# Substitutions in a minibinder against a bacterial hydrolase

The target was a predicted HD-superfamily hydrolase from bacteria.

Target sequence: MISKEFIRKEFPEFDWIEDVELRDKCVAVLQEGIEAGGWTEETVYQCPIAVSEMSADCPVHNLDHIHDVTNMCKAVCDWLLPRYSFMQVDWDIIIAAALLHDVGKFTEYGVNDQGKPVYTEKAKLMRHPLAGALLASKHGLPDKLVQIIATHSFEGNRSYQCPEALLMKRIDTAQFGMVNYFFPAKKAVE

Starting binder sequence: GLSSKKREILYEFAKPSLEAIDKVEDEENREEALEVLQQYVQALLNNGSELTDEKFERFVKILQNMMMDMVESMAEEEEGDDDDDDS

In silico complex, binder last:
């Protein structure tokens, strides 16, 4: 169980979304994703950033990753957008996409009795981009946002990318790659 | 289960997707595309009842665009650099 009040306190970044209705729906999506994975306010910090790509001792978790990507998107927008008037992007969509892009990981990943990251049985049914996109659609989020979530990982490498998607996907890759450099999987050579 | 309307939408998604995949010449690409289609169809079957008919149709459209982008990208790889506009 995880409350919307807890989520709003944990993620003050939701306050950056100007459209209140959009913001409330995004909070509901994150709540449902976390609860669907069986996480609680006490355990949600343990959801891994990755299972196959990172060593088990990686200290960066899914919540950290979501915070990092969201704050990095804001920092890049804060620098770029005032400089170039032709960069017409939807701020609310960028922030919402960053906050929600990995919501499906809460059902895809778990930890075993030894605290080691593992894939869940639900992971056999869907990877997190599709799982997150389904949740977003269920809560009535805009099709543009649903598409960004669906295409943000390698599944979207062949898909159209609007400017908001382009930015978020590149920032996501940058953060993930930096973490992966320092905590690579030990047996990746096999 | 899916409603009658959703089953019709699913069929109208899956059939043209299979036909497009069948035309992909490279075996590895064809197998990859088929696995993706199977994943999408399975997700729709297992979770489609959570969506209204309207949301289901809009979501399937997103998946259809992704499938067509994928197949088109694979076809461009197979043609190489030839820009035959008459094809």
């Amino acid at each position: 169980m995880i409350s919307k009040e807890f989520i709003r306190k944990e993620f003050p970044e939701f306050d950056w979304i100007e459209d209140v209705e959009l913001r409330d729906k995004c909070v509901a999506v994150l709540q449902e994703g976390i609860e669907a994975g069986g996480w609680t306010e006490e355990t949600v910090y343990q959801c891994p950033i990755a299972v196959s790509e990172m060593s088990a001792d990686c200290p960066v978790h899914n919540l950290d990753h979501i915070h990092d990507v969201t704050n990095m998107c804001k920092a890049v927008c804060d620098w770029l957008l005032p400089r170039y008037s032709f960069m017409q992007v939807d701020w609310d969509i960028i922030i919402a996409a960053a906050l929600l892009h990995d919501v499906g990981k809460f059902t895809e990943y778990g930890v075993n009795d030894q605290g080691k990251p593992v894939y869940t049985e639900k992971a056999k049914l869907m990877r997190h981009p599709l799982a997150g996109a389904l949740l977003a659609s269920k809560h009535g989020l805009p099709d543009k946002l649903v598409q960004i979530i669906a295409t943000h990982s390698f599944e979207g490498n062949r898909s159209y990318q609007c400017p908001e998607a382009l930015l978020m996907k590149r920032i996501d890759t940058a953060q993930f790659g930096m973490v992966n450099y320092f905590f690579p999987a030990k047996k990746a050579v096999e | 289960g899916l409603s009658s309307k959703k089953r019709e939408i699913l069929y109208e998604f899956a059939k043209p997707s299979l036909e497009a995949i069948d035309k992909v010449e490279d075996e590895e690409n064809r197998e990859e595309a088929l696995e993706v289609l199977q994943q999408y169809v399975q997700a729709l079957l297992n979770n489609g009842s959570e969506l209204t008919d309207e949301k289901f149709e809009r979501f399937v459209k997103i998946l259809q665009n992704m499938m067509m982008d994928m197949v088109e990208s694979m076809a461009e790889e197979e043609e190489g650099d030839d820009d035959d506009d008459d094809s």

All structures and changes in binding were computed, not measured.

## Glu50 to Gln, Leu51 to Thr and Met66 to Arg

Changing Glu50 to Gln, Leu51 to Thr and Met66 to Arg made the binder far looser, by prediction, than the starting design. Leu51, in a binder loop, had rested against target Ser137 and Lys138, with Glu50 just grazing the latter. Met66, in helix 3, had covered target Ala150 and Thr151. The variant could not be placed reliably on the target. Replacing hydrophobic side chains with polar or charged ones may have spoiled the packing, but no single substitution could be blamed. The starting design remained the running best.

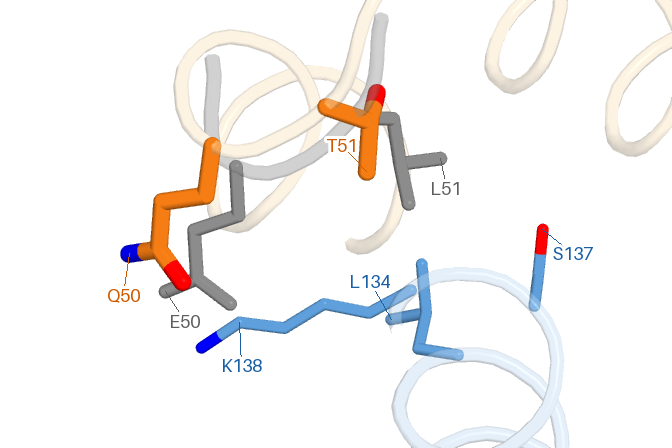
Leu51 to Thr and Glu50 to Gln are overlaid on the earlier pose, with old side chains gray, new ones orange, and target Leu134, Ser137 and Lys138 blue. Dashes in these pictures mark polar contacts in a single prediction; some don't hold up in repeat predictions, and the text doesn't count them.

## Arg58 to Lys

Given Arg58 to Lys, binding was expected to diminish. Arg58, in helix 3, had formed a salt bridge with target Asp143, whereas lysine stayed in contact without forming one. Positive charge alone seemed insufficient, perhaps because the pairing needed arginine's longer reach and broad guanidinium group. Arg58 was retained.

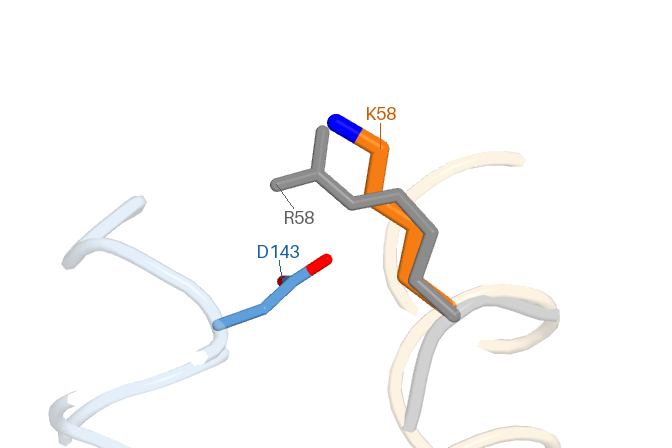
Arg58 to Lys is shown beside target Asp143.

## Asp69 to Arg

With Asp69 changed to Arg, the binder was predicted to fall far short of the running best. Asp69, in helix 3, had lain against target Ser159, while arginine only brushed target Arg158 and Tyr160. A long, positive side chain probably fitted poorly here, especially beside another arginine. The substitution was dropped.

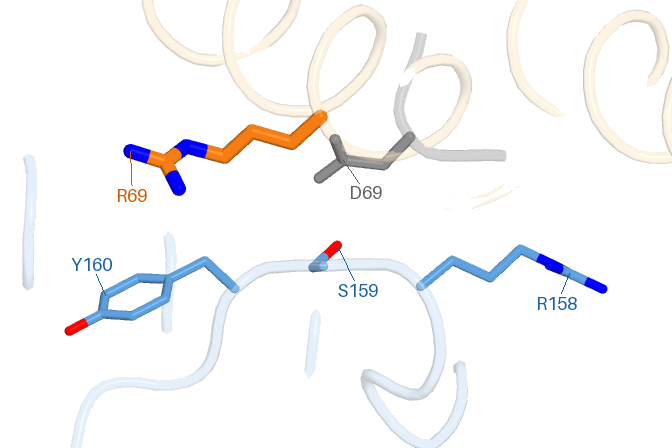
Asp69 to Arg is shown with target Arg158, Ser159 and Tyr160.

## Glu50 to Asp, Phe59 to Tyr and Leu63 to Val

Following Glu50 to Asp, Phe59 to Tyr and Leu63 to Val, modelled binding was much weaker. Phe59, in helix 3, had occupied a largely hydrophobic target patch formed by Leu130, Ala133, Leu134, Ser137 and Val146. Binder Glu50 and Leu63 had made marginal contact with target Lys138 and Leu130, respectively. No dependable bound structure emerged. Burying a tyrosine hydroxyl may have been costly, although the two shortened side chains could also have contributed. None was kept.

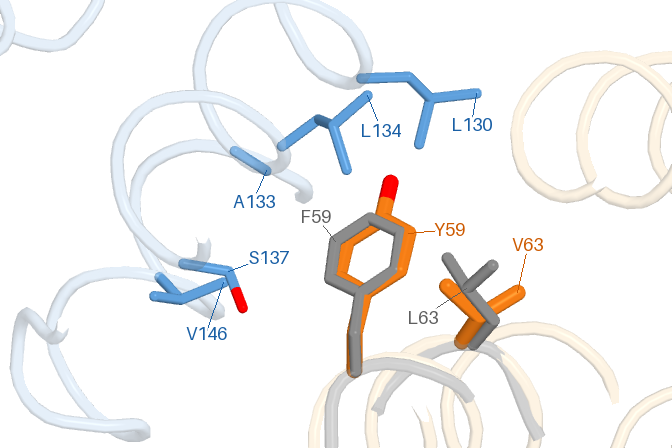
Phe59 to Tyr and Leu63 to Val are shown with target Leu130, Ala133, Leu134, Ser137 and Val146.

## Phe59 to Leu

Phe59 to Leu yielded a binder predicted to be tighter than the running best. Leucine kept contact with target Leu134 and Ser137 but gave up Leu130, Ala133 and Val146. Elsewhere, binder Gln39 gained a hydrogen bond to the backbone of target Arg127, and binder Leu63 and Met66 settled against target Leu130 and Glu155, respectively. The smaller hydrophobic side chain may have let the neighboring residues seat more closely. This variant became the running best.

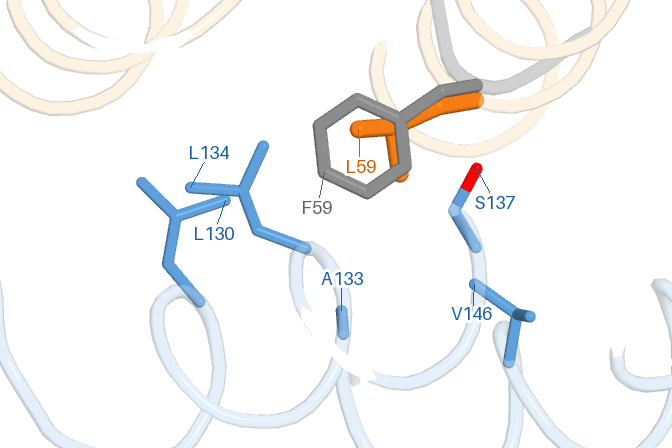
Phe59 to Leu is shown among target Leu130, Ala133, Leu134, Ser137 and Val146.

## Asp69 to Tyr

Given Asp69 to Tyr, expected binding was greatly diminished. Tyrosine still touched target Ser159 but lacked the hydrogen bond that aspartate made to the backbone of target Tyr160 in the running best. Binder Gln39 also lost its contacts with target Arg127 and Leu130. Together with the arginine result, this suggested that the target loop suited a compact hydrogen-bond acceptor better than a bulky residue. Asp69 stayed.

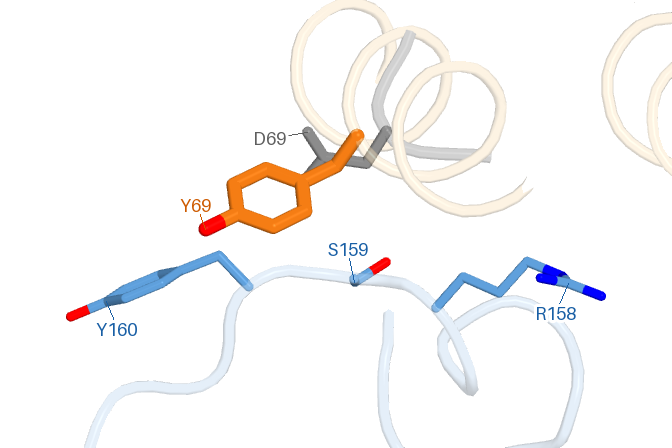
Asp69 to Tyr is shown with target Arg158, Ser159 and Tyr160.

## Asn47 to Gln, Ile62 to His and Met66 to Glu

With Asn47 to Gln, Ile62 to His and Met66 to Glu in place, the binder was computed to underperform the running best by a wide margin. Asn47 had contacted target Leu134, Ile62 had lain across target Asp143, Val146 and Gln147, and Met66 had met target Ala150, Thr151 and Glu155. The variant's placement was too uncertain to assign new contacts. Lost hydrophobic packing and repulsion between the new glutamate and target Glu155 were plausible causes, but could not be separated. The variant was discarded.

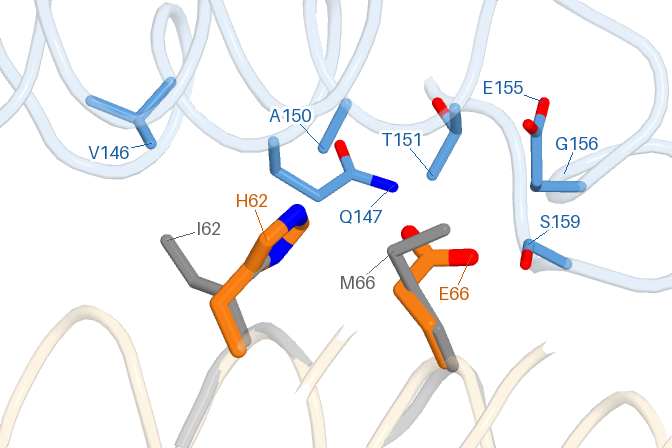
Met66 to Glu and Ile62 to His are overlaid on the earlier pose near target Val146, Gln147, Ala150, Thr151 and Glu155.

## Val36 to Ile, Ala43 to Gly and Asn47 to Phe

Following Val36 to Ile, Ala43 to Gly and Asn47 to Phe, all in helix 2, the binder was predicted to bind more strongly. Ile36 pressed against target Phe154 and Glu155, which valine had scarcely reached. Gly43 traded alanine's packing with target Met126 and Leu130 for a backbone-to-backbone hydrogen bond with Leu125. Position 47 left target Leu134 for Lys122, Leu125 and Met126.

Binder Asn29 and Gln42 also gained hydrogen bonds to target Arg158 and the Lys124 backbone, respectively. Binder Tyr40 moved from target Leu130 to Glu155, while Gln39 lost its hydrogen bond to target Arg127 and its contact with Leu130. Glycine may have allowed a closer approach while the larger side chains added nonpolar contact, but the gain belonged to the set. All three entered the running best.

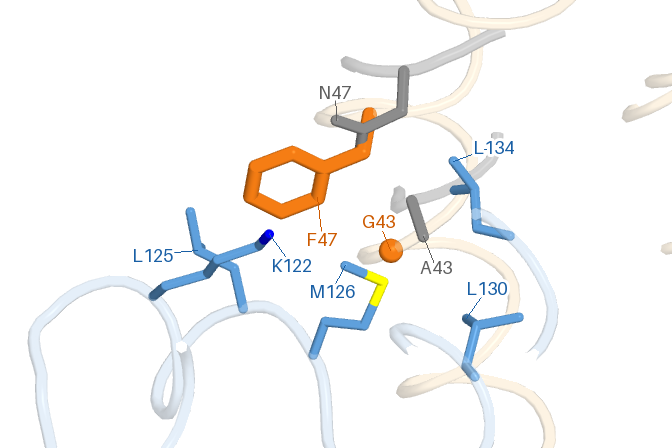
Asn47 to Phe and Ala43 to Gly are shown with target Lys122, Leu125, Met126, Leu130 and Leu134.

## Lys55 to Gln

Lys55 to Gln left the binder, as modelled, neither tighter nor looser. Like lysine, glutamine at this helix 3 position lay against target Lys138 and hydrogen-bonded to its backbone, and it added a bond to the backbone of target Ser137. The positive charge therefore seemed dispensable. The running best kept Lys55.

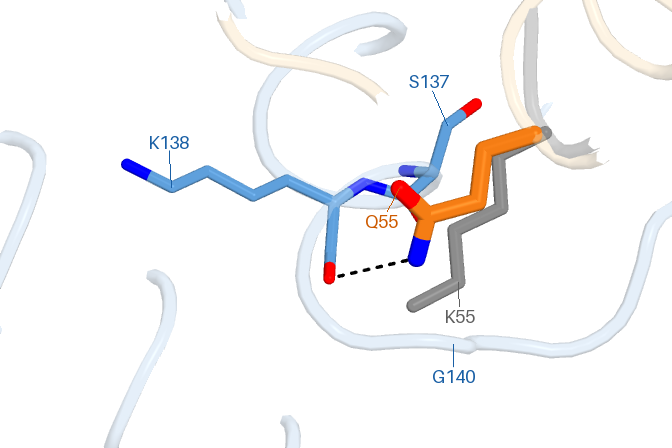
Lys55 to Gln is shown with target Ser137, Lys138 and Gly140.

## Gln39 to Glu, Phe47 to Ile and Glu77 to Gln

Given Gln39 to Glu, Phe47 to Ile and Glu77 to Gln, weaker binding was expected. Glu39 kept contact with target Arg127, bonded to its backbone and reached Met126, but sat near the like-charged target Glu155. Ile47 retained target Met126 while exchanging Lys122 and Leu125 for Leu134. Position 77 lost its salt bridge to target Arg158.

Elsewhere, binder Glu50 gained a salt bridge with target Lys138, while binder Asn29 lost its bond to target Arg158 and binder Gln42 its packing against target Leu125. The losses apparently outweighed the gains, and the variant was set aside.

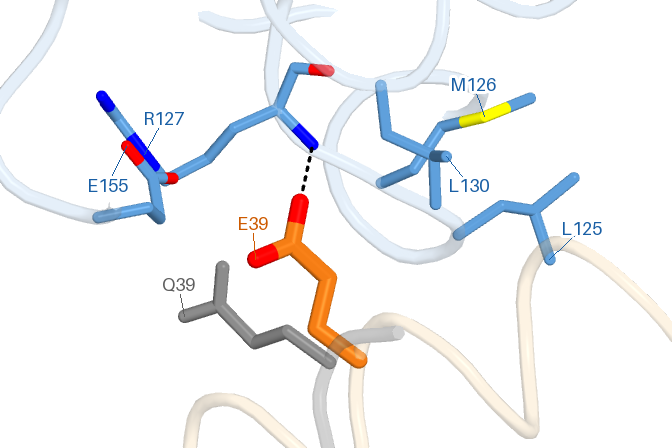
Gln39 to Glu is shown with target Leu125, Met126, Arg127, Leu130 and Glu155.

## Asp82 to Ala

With Asp82 changed to Ala, the binder roughly matched the running best in predicted affinity. Neither residue, in the binder's acidic tail, made lasting contact with the target. The substitution was not adopted.

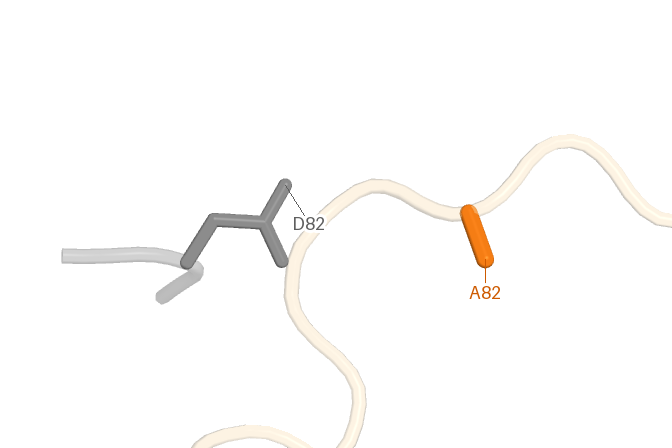
Asp82 to Ala is shown with the old binder overlaid on the new pose and no target residue nearby.

## Phe47 to Ile

Following Phe47 to Ile alone, computed binding was far weaker. Isoleucine again touched target Met126 and Leu134 but not Lys122 or Leu125, and a new hydrogen bond from binder Ser73 to target Arg158 did not compensate. The broad aromatic ring probably covered a surface that the shorter, branched side chain could not. The milder decline when Gln39 to Glu and Glu77 to Gln were also present suggested that one or both had partly offset this loss. Phe47 was retained.

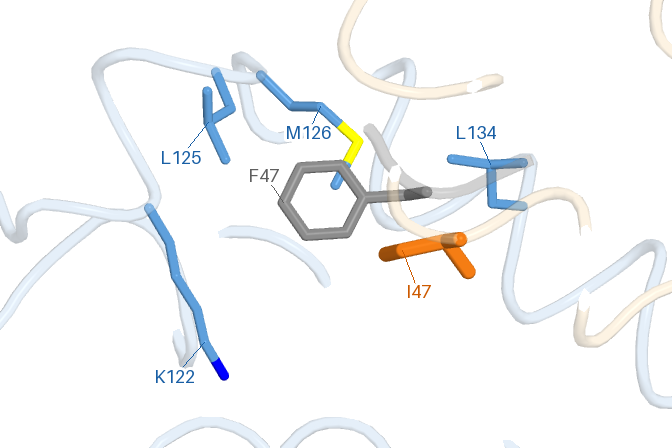
Phe47 to Ile is shown with target Lys122, Leu125, Met126 and Leu134.

## Asp85 to Ser

Asp85 to Ser was predicted to make the binder neither tighter nor looser. This tail position had no persistent target contact before or after. Binder Gln39 lost contact with target Arg127, for no evident reason and at no apparent cost. The running best was unchanged.

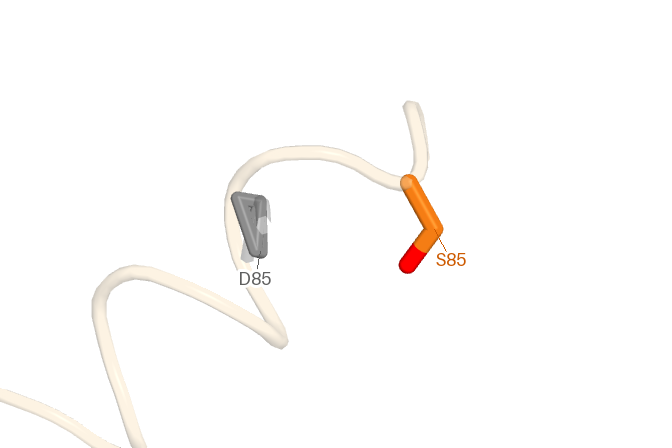
Asp85 to Ser is shown with the old binder overlaid on the new pose and no target residue nearby.

## Pro16 to Ala

Given Pro16 to Ala, expected binding was essentially unaltered. Alanine generally suits a helix better than proline, but neither engaged the target steadily from helix 1. Binder Gln39 again lost contact with target Arg127. Pro16 stayed.

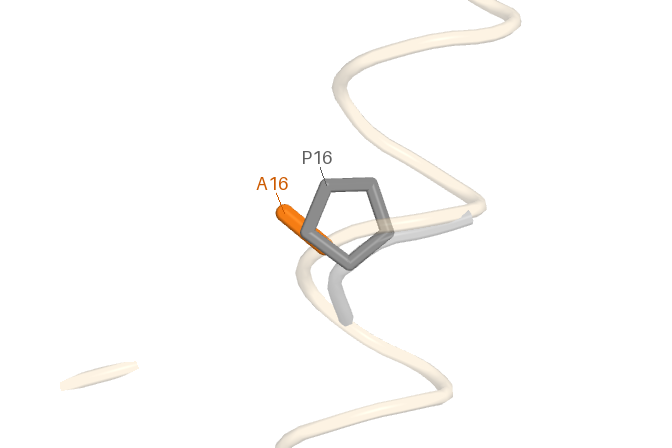
Pro16 to Ala is shown with no target residue close enough to draw.

## Gln39 to Ser

With Gln39 changed to Ser, the modelled binder performed about as well as the running best. Glutamine had rested against target Arg127, whereas serine only skimmed target Leu125 and Leu130, again suggesting that the Arg127 contact mattered little. Gln39 was kept.

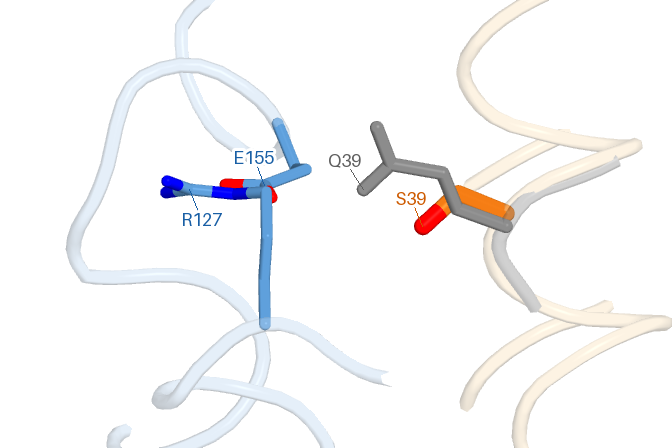
Gln39 to Ser is shown with target Arg127 and Glu155.

## The final design and the target's preferences

The overall best design carried Val36 to Ile, Ala43 to Gly, Asn47 to Phe and Phe59 to Leu. It was predicted to bind far better than the starting design, with a confidently modelled interface.

Final binder sequence: GLSSKKREILYEFAKPSLEAIDKVEDEENREEALEILQQYVQGLLNFGSELTDEKFERLVKILQNMMMDMVESMAEEEEGDDDDDDS

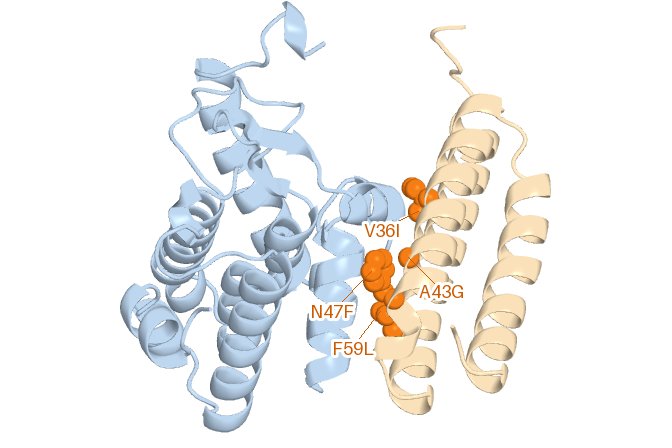
The final complex is shown with the target pale blue, the binder pale orange and side chains that differ from the start as orange spheres.

The predictions favored an interface carried by binder helices 2 and 3. In helix 2, they favored an aromatic Phe47 against target Lys122, Leu125 and Met126, accompanied by hydrophobic Ile36 and tiny Gly43, neither of which was tested alone. In helix 3, they preferred leucine to phenylalanine at position 59 beside target Leu134, arginine at 58 to pair with target Asp143, and a compact aspartate at 69 against target Ser159 and Tyr160.

They disfavored isoleucine at binder position 47, lysine at 58 and bulky residues at 69. Polar or charged replacements for binder Leu51, Ile62 and Met66, and tyrosine at 59, also looked best avoided, although these appeared only in combinations. The single substitutions tried at positions 16, 39, 55, 82 and 85 made little predicted difference.